# Mutating a nanobody against a Dictyoglomus transposase domain

The target was a Transposase IS4-like domain-containing protein from Dictyoglomus, possibly just one domain of it. Its site was largely hydrophobic, made up of a helix, a neighbouring strand and nearby loops. The binder was a 126-residue nanobody.

Target sequence: MILLIESISLLLPLIPKGTVFIFDREFTYRRLMEFLKDKGMNFVIRLKKNVYVNEKLITMLPKGIYEGVLIHGIVANVYIRGYEVINGKEDFYAYVTSLPKESIE

Starting nanobody: QVQLQESGGGLVQAGGSLRLSCAASGSPKKSYFIGWYRQAPGKEREFVAGIISDDMLAYADSVKGRFTISRDNAKNTVYLQMNSLKPEDTAVYYCAVLQPNRPEHDGSEKKTKAYWGQGTQVTVSS

Here is the predicted structure of the unmutated complex.
């Protein structure tokens, strides 16, 4: 976490505001998401299936885009794709993002 | 010192795909960023995509969803898969590595040291 934020901080003068950061499921940290938003950046982070969105388990929610929902202690947008088969393996795909609904997909 | 060699550029029709490669050699890898910038004629060099701290990906908004950056650690090579290409993607694409200019233990100023490749031309025809 600290080394990652430090690395992104060093990069900031060399990238434009609005740059989209893509993170794997291991990186759904409130502090990281807040830092990126404070710096005018966007993020897309894949969610685990045991996560709650507005106090409901994410796997119980229909596919779709959920704007302004509470997740990991912050307000953000969530895109739920649901279960998909990729490379012959079924897995659950959902994302938390700072991007507006129009930019998701 | 880091040395970078881009390859994979060329001419492609709009809607097509192209894959760029960046082979890194030279100094040991202590970079916090490896990725791609591009420069169209008469324009400033702009960020395209990168890998931060070996794990995190960043994309310029203009290429999000169309371009994918990846890495082959065994070959010390970074790739940029460019799909759904548009004429406005026409540019010279540069590989870049950014390293902290880190002093040992002292109070020297920290700066980013950037290494650039020679560039590879990508031309997207309509």
């Amino acid at each position: 976490m600290i080394l990652l934020i430090e690395s992104i901080s060093l990069l900031l003068p060399l990238i434009p505001k609005g740059t989209v950061f893509i993170f794997d499921r291991e990186f759904t940290y409130r502090r990281l998401m807040e830092f990126l938003k404070d710096k005018g950046m966007n993020f897309v982070i894949r969610l685990k299936k045991n996560v709650y969105v507005n106090e409901k388990l994410i796997t119980m929610l229909p596919k779709g885009i959920y704007e302004g929902v509470l997740i990991h202690g912050i307000v953000a947008n969530v895109y739920i794709r649901g279960y998909e088969v990729i490379n012959g393996k079924e897995d659950f795909y959902a994302y938390v993002t700072s991007l507006p609904k129009e930019s998701i997909e | 010192q880091v040395q970078l060699q881009e390859s994979g550029g060329g001419l492609v029709q709009a809607g097509g795909s192209l894959r760029l490669s960046c082979a890194a050699s030279g100094s040991p890898k202590k970079s916090y960023f490896i990725g791609w910038y591009r420069q169209a004629p008469g324009k400033e060099r702009e960020f395209v995509a990168g890998i931060i701290s070996d794990d995190m990906l960043a994309y310029a908004d203009s290429v999000k969803g169309r371009f994918t950056i990846s890495r082959d650690n065994a070959k010390n090579t970074v790739y940029l898969q460019m799909n759904s290409l548009k004429p406005e993607d026409t540019a010279v694409y540069y590989c870049a590595v950014l390293q902290p200019n880190r002093p040992e233990h002292d109070g020297s100023e920290k700066k980013t040291k950037a290494y650039w490749g020679q560039g590879t031309q990508v031309t997207v025809s309509s």

Numbering runs sequentially along each chain, without an antibody scheme. All structures, and every gain, loss or neutral effect, were computed rather than measured. Each variant was made from and compared with the parent sequence, meaning the best design up to that point.

## F33Y/D55F/L57I/L98F

F33Y/D55F/L57I/L98F was expected to weaken the complex greatly. In the parent, nanobody Phe33 and Leu98 rested on target Leu11 and Leu14, Asp55 grazed target Phe27, and Leu57 made a backbone hydrogen bond with target Ile22. The variant had no reliable binding pose, so no single mutation could be blamed.

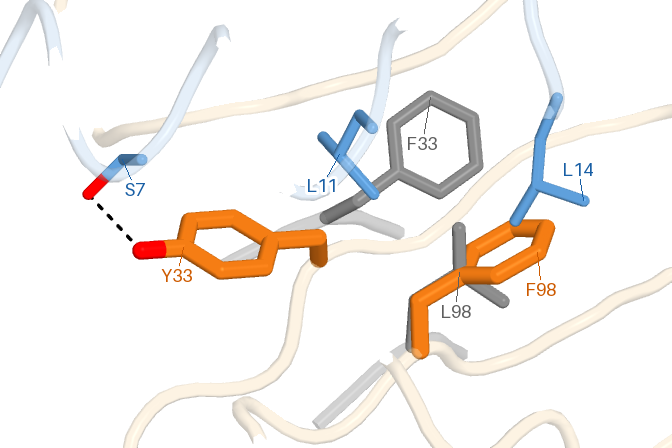
F33Y and L98F near target Ser7, Leu11 and Leu14, with old side chains gray, new ones orange and target residues blue. Dashes in these pictures mark polar contacts in a single prediction; the description keeps to bonds found in a majority of the models.

## P28L/Y32L/S53P/T112P

Next to the parent sequence, P28L/Y32L/S53P/T112P was predicted to bind worse. Nanobody Tyr32 had covered target Ser7, Leu10 and Leu11, Ser53 had hydrogen-bonded to Ser7, and Thr112 had touched Leu14, while Pro28 had no lasting contact. The new prolines may have strained the loops, but the pose was too uncertain to tell.

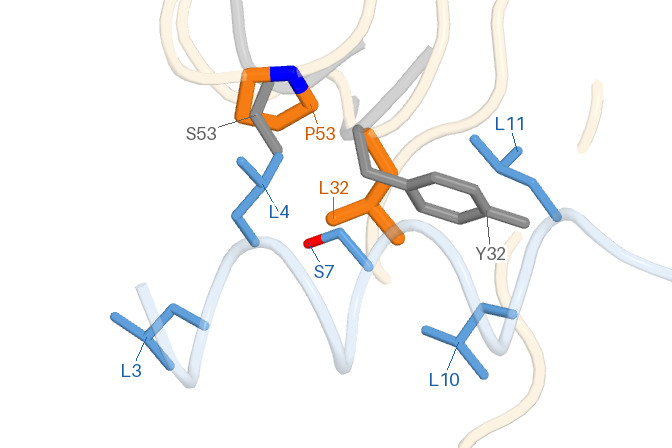
Y32L and S53P near target Ser7, Leu10 and Leu11.

## D55L/Y59F/K110I/T112S

In D55L/Y59F/K110I/T112S, the modelled interaction was weakened. Nanobody Leu55 gained packing on target Phe27, Ile110 brushed Leu10, and Phe59 kept the tyrosine's contacts with Val20 and Ile22. Ser112, lacking threonine's methyl, lost target Leu14, which was one possible cost.

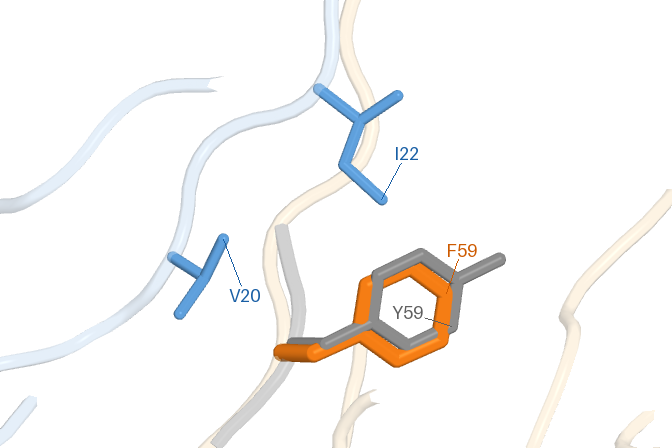
Y59F beside target Val20 and Ile22.

## A58N

A58N was expected to weaken the complex severely, and no dependable pose emerged. Nanobody Ala58 had sat against target Phe21, between two residues whose backbones paired with the target strand. A polar amide probably suited this greasy spot poorly.

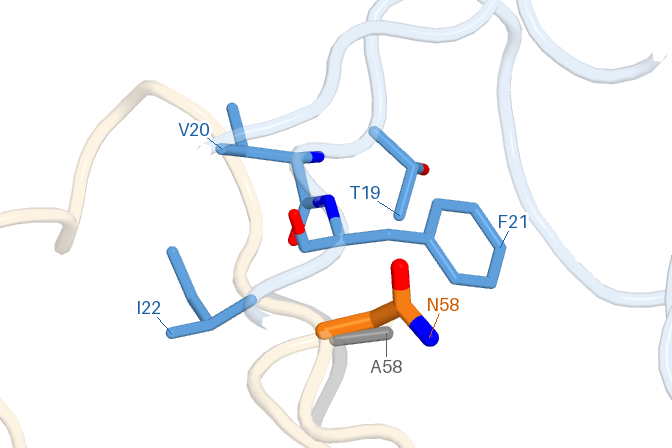
A58N, overlaid on the earlier design's pose, near target Val20, Phe21 and Ile22.

## L57P

Compared with the parent, L57P was predicted to bind far worse. Nanobody Leu57 had shared a backbone hydrogen bond with target Ile22, whereas the variant could not be placed with confidence. Proline has no backbone NH and restricts the chain's shape, so it plausibly disrupted the strand pairing.

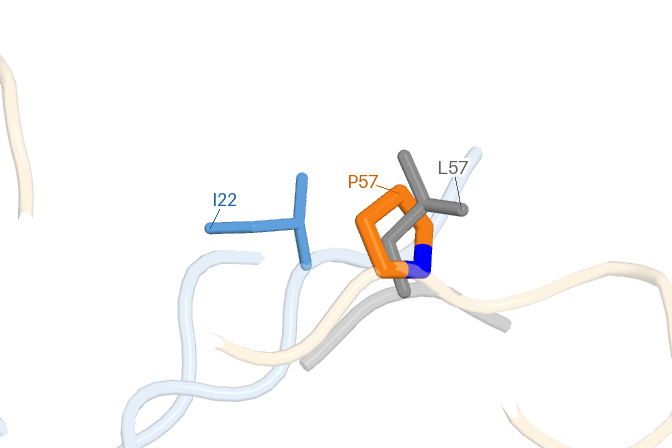
L57P beside target Ile22.

## F33Y/L57N/P100D

With F33Y/L57N/P100D, the computed interaction was much weaker and the pose unresolved. The mutations added polarity where the nanobody had met target Leu11, Ile22 and, faintly, Leu10. That may have been unfavorable, though their effects could not be separated.

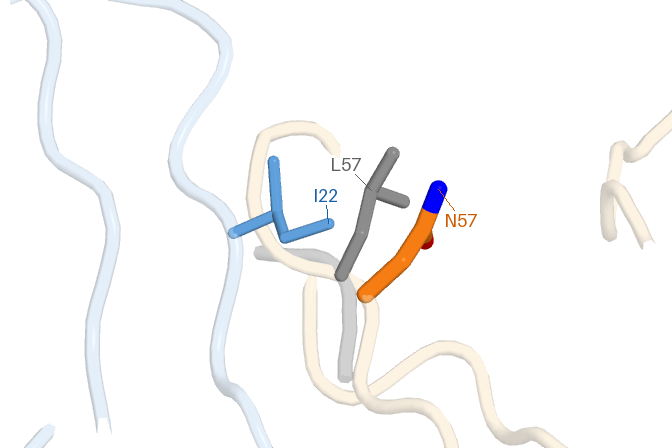
L57N beside target Ile22.

## I52F

I52F was expected to destabilize the complex greatly. Nanobody Ile52 had nestled against target Leu11 and Phe21, and the variant gave no trustworthy pose. Since phenylalanine is also hydrophobic, the likely problem was fitting its large, rigid ring.

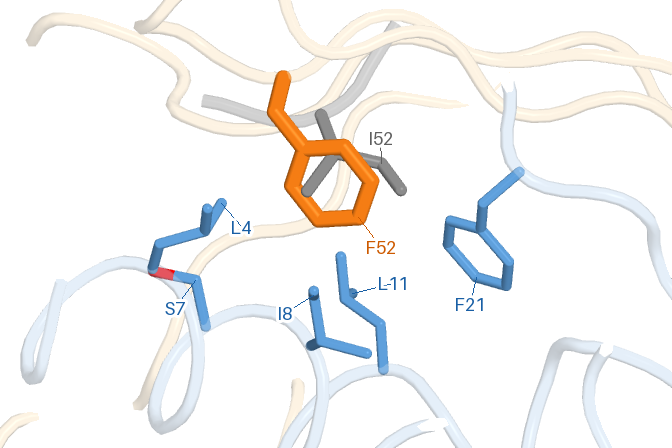
I52F among target Leu4, Ile8, Leu11 and Phe21.

## M56F/L57D/P100E

Relative to the parent, M56F/L57D/P100E had worse predicted binding. A ring replaced nanobody Met56, which had contacted target Leu4 and Phe23, and acids arrived near target Ile22 and Leu10. Either bulk or charge could have been responsible, as the pose remained uncertain.

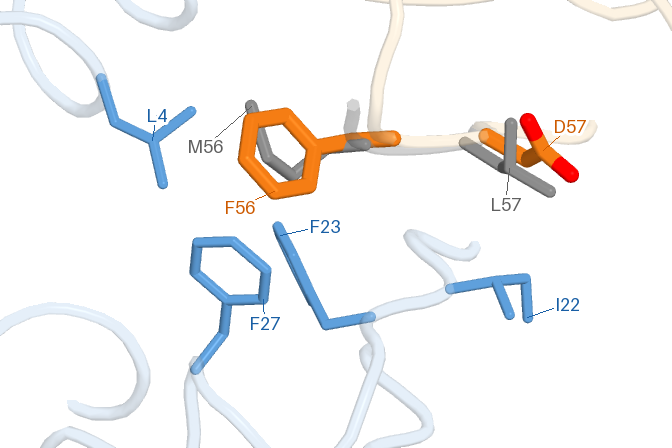
M56F and L57D near target Leu4, Ile22, Phe23 and Phe27.

## Y32A/D55E/L57V

In Y32A/D55E/L57V, the predicted interaction was sharply weakened, with no convincing pose. Alanine could hardly replace nanobody Tyr32's broad cover of the target helix. However, the changes near target Phe27 and Ile22 may also have contributed.

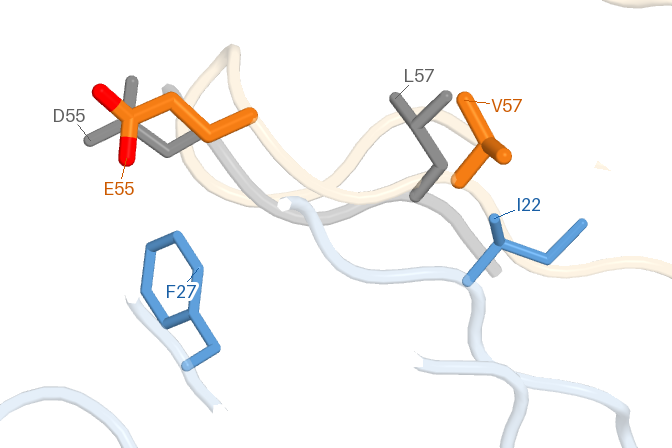
L57V and D55E near target Ile22 and Phe27.

## M56I

M56I was expected to strengthen the complex greatly, and it became the parent sequence. Nanobody Ile56 kept methionine's contacts with target Leu4 and Phe23 and added Phe27. The branched, less flexible side chain apparently fitted this hydrophobic cluster better, even though nanobody Ser53 lost its hydrogen bond to target Ser7.

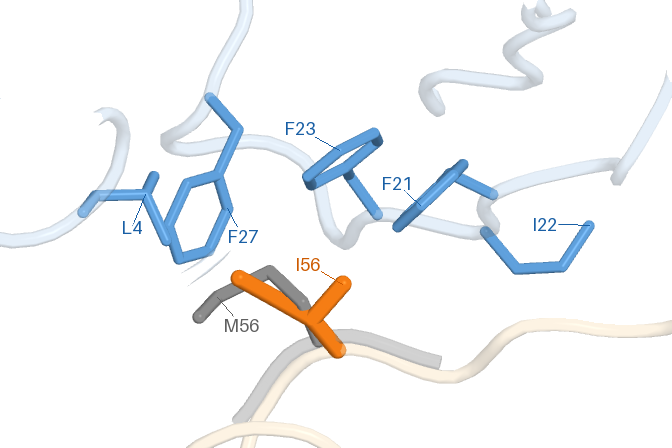
M56I among target Leu4, Phe23 and Phe27.

## F33L/D54G/L98V

Next to its parent, F33L/D54G/L98V was predicted to bind better, and all three mutations were carried forward. Nanobody Leu33 stayed on target Leu11, Val98 reached Leu11 as well as Leu14, and Lys111 newly met Leu10. Position 54 made no stable contact before or after. Smaller side chains may have let the helix settle closer, but the gain belonged to the set.

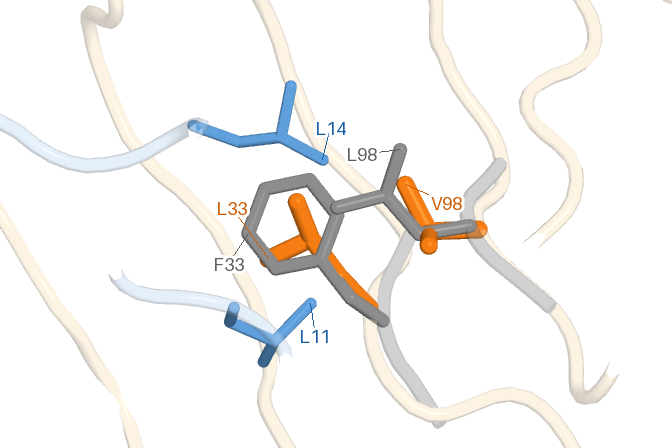
L98V and F33L against target Leu11 and Leu14.

## V98W

In V98W, the modelled interaction was weakened. Nanobody Trp98 retained target Leu14 but lost Leu11, suggesting that the indole was too bulky to sit against both leucines as valine had.

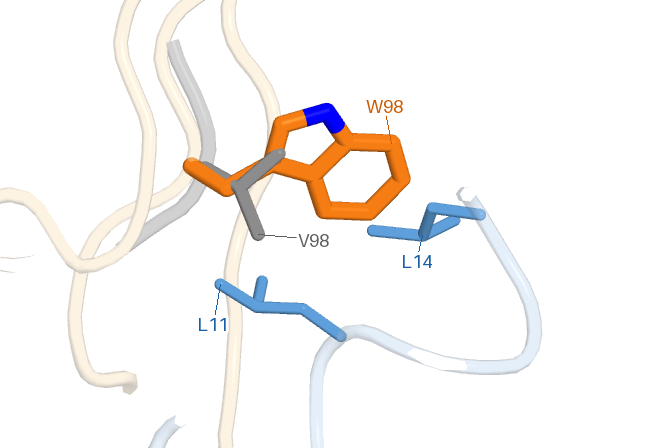
V98W beside target Leu11 and Leu14.

## Y32I/I56V/L57F/A58V

Y32I/I56V/L57F/A58V was expected to leave the complex about as strong as before, so the parent stayed. Nanobody positions 32, 56 and 58 kept their partners, and Thr112 gained target Leu10. Phe57 lost side-chain packing on target Ile22 but held the backbone bond. These hydrophobic swaps seemed tolerable, at least together.

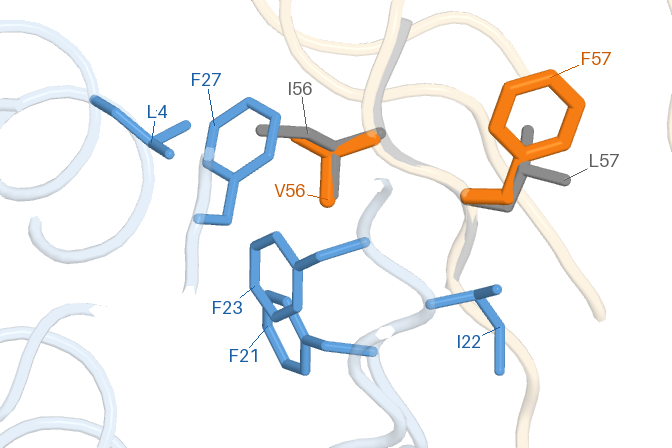
I56V and L57F near target Leu4, Ile22, Phe23 and Phe27.

## Y32L

Compared with the parent, Y32L was predicted to bind about equally well and was not adopted. Nanobody Leu32 covered target Ser7, Leu10 and Leu11 as tyrosine had, and Thr112 picked up Leu10. The aromatic ring and its hydroxyl therefore looked dispensable in this background.

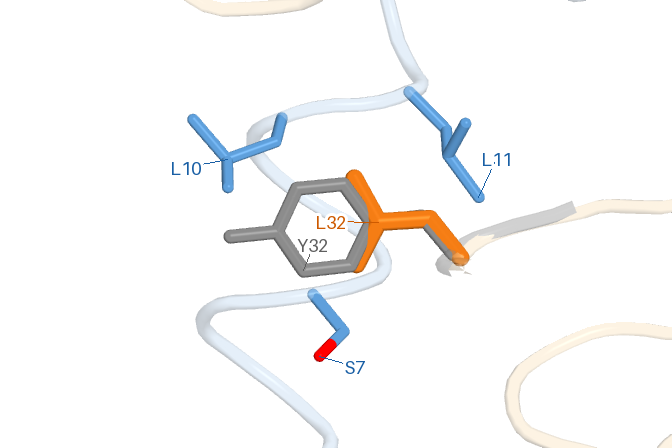
Y32L against target Ser7, Leu10 and Leu11.

## Y32I/S53D/A58M/Y59W

With Y32I/S53D/A58M/Y59W, the computed interaction was greatly weakened. Nanobody Ile32 and Trp59 kept their positions' contacts, Asp53 hydrogen-bonded to target Ser7, and Met58 extended beyond Phe21 to Ile15 and Thr19. Nanobody Lys64 lost target Val20, but the contacts hardly explained so large a drop. Crowding along the strand was one possibility.

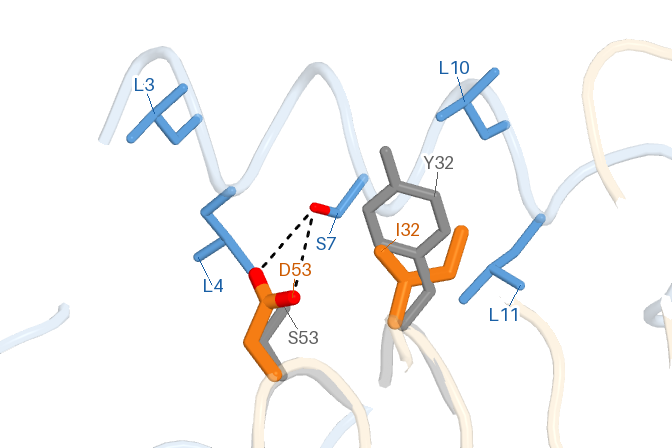
Y32I and S53D near target Leu4, Ser7, Leu10 and Leu11.

## Y59L

Y59L was expected to leave the complex's strength essentially unchanged and was not kept. Like tyrosine, nanobody Leu59 bonded to the backbone of target Val20 and leaned on Ile22. Nanobody Leu57 lost its packing on Ile22 and Lys64 its hydrogen bond to target Ser103, at no evident net cost.

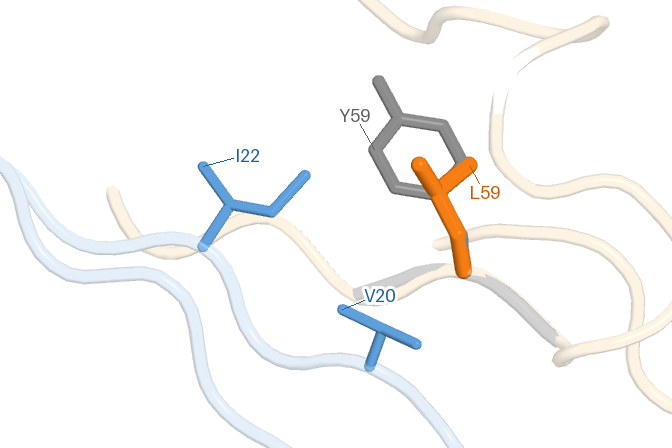
Y59L beside target Val20 and Ile22.

## Y32L/I52L/V98I/K110V

Relative to the parent, Y32L/I52L/V98I/K110V had better predicted binding and became the new parent sequence. Nanobody Leu32 and Ile98 preserved the helix contacts, and Thr112 gained target Leu10. Leu52 kept target Leu11 but gave up Phe21, and position 110 still lacked a steady contact. Y32L alone had been neutral, so the other mutations or the combination presumably mattered, though the contacts did not show how.

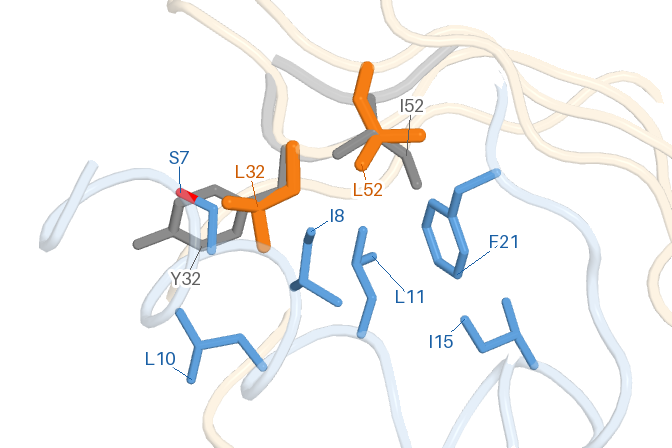
Y32L and I52L near target Ser7, Leu10, Leu11 and Phe21.

## L32F/Y59E/I98Y

In L32F/Y59E/I98Y, the predicted interaction was much weaker. Nanobody Phe32 lost target Ser7, Tyr98 lost Leu11, and both Lys111 and Thr112 left Leu10. Glu59 retained the strand contacts but put a charge beside hydrophobic residues, while Lys64 lost its bond to target Ser103. The rings may have displaced the helix, although the glutamate could share the blame.

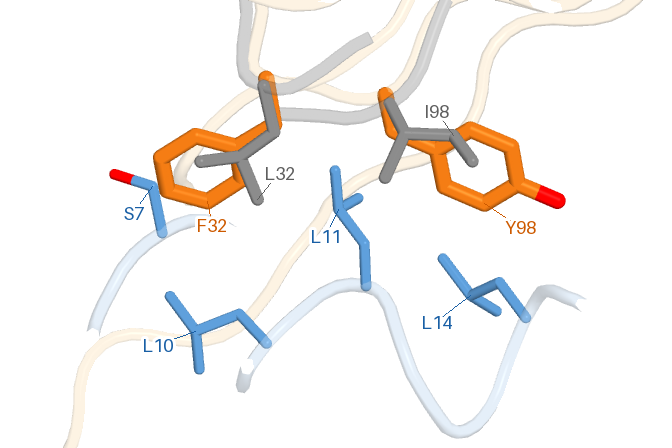
L32F and I98Y near target Ser7, Leu10, Leu11 and Leu14.

## The final design

The best design overall was Y32L/F33L/I52L/D54G/M56I/L98I/K110V, counted from the start. It had a confidently modelled interface and was predicted to bind far better than the starting nanobody.

Final sequence: QVQLQESGGGLVQAGGSLRLSCAASGSPKKSLLIGWYRQAPGKEREFVAGILSGDILAYADSVKGRFTISRDNAKNTVYLQMNSLKPEDTAVYYCAVIQPNRPEHDGSEVKTKAYWGQGTQVTVSS

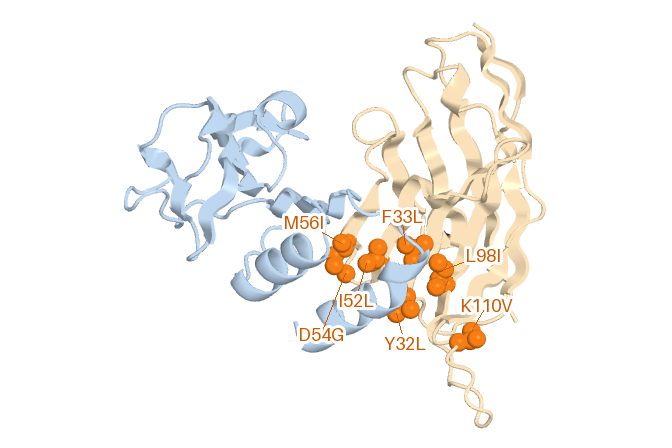
The final complex, with the target pale blue, the nanobody pale orange and side chains that differ from the start as orange spheres.

## What this target wants from a binder

The predictions favored medium-sized aliphatic side chains against the target helix. Nanobody Leu32, Leu33, Leu52 and Ile98 all converged on target Leu11, with Leu32 also covering Ser7 and Leu10, and Ile98 covering Leu14. Isoleucine at nanobody position 56, facing target Leu4, Phe23 and Phe27, gave the only predicted gain traceable to one mutation.

Along the target strand, the models favored intact backbone hydrogen bonds from nanobody positions 57 and 59 to Ile22 and Val20, with a small nonpolar residue at 58 against Phe21. Leucine served at 57, and tyrosine or leucine at 59. The nanobody framework, never mutated, added Tyr37 bonding to target Leu14's backbone, Phe47 on Ile15 and Pro16, and Lys64 on Val20, Leu99 and Ser103.

The clearest things to avoid, according to the predictions, were phenylalanine at 52, proline at 57, asparagine at 58 and tryptophan at 98. Other rings at 98, tyrosine at 33 and polar residues at 57 also looked unfavorable, but were tested only in combinations. Overall, the predictions favored a close hydrophobic fit over added bulk.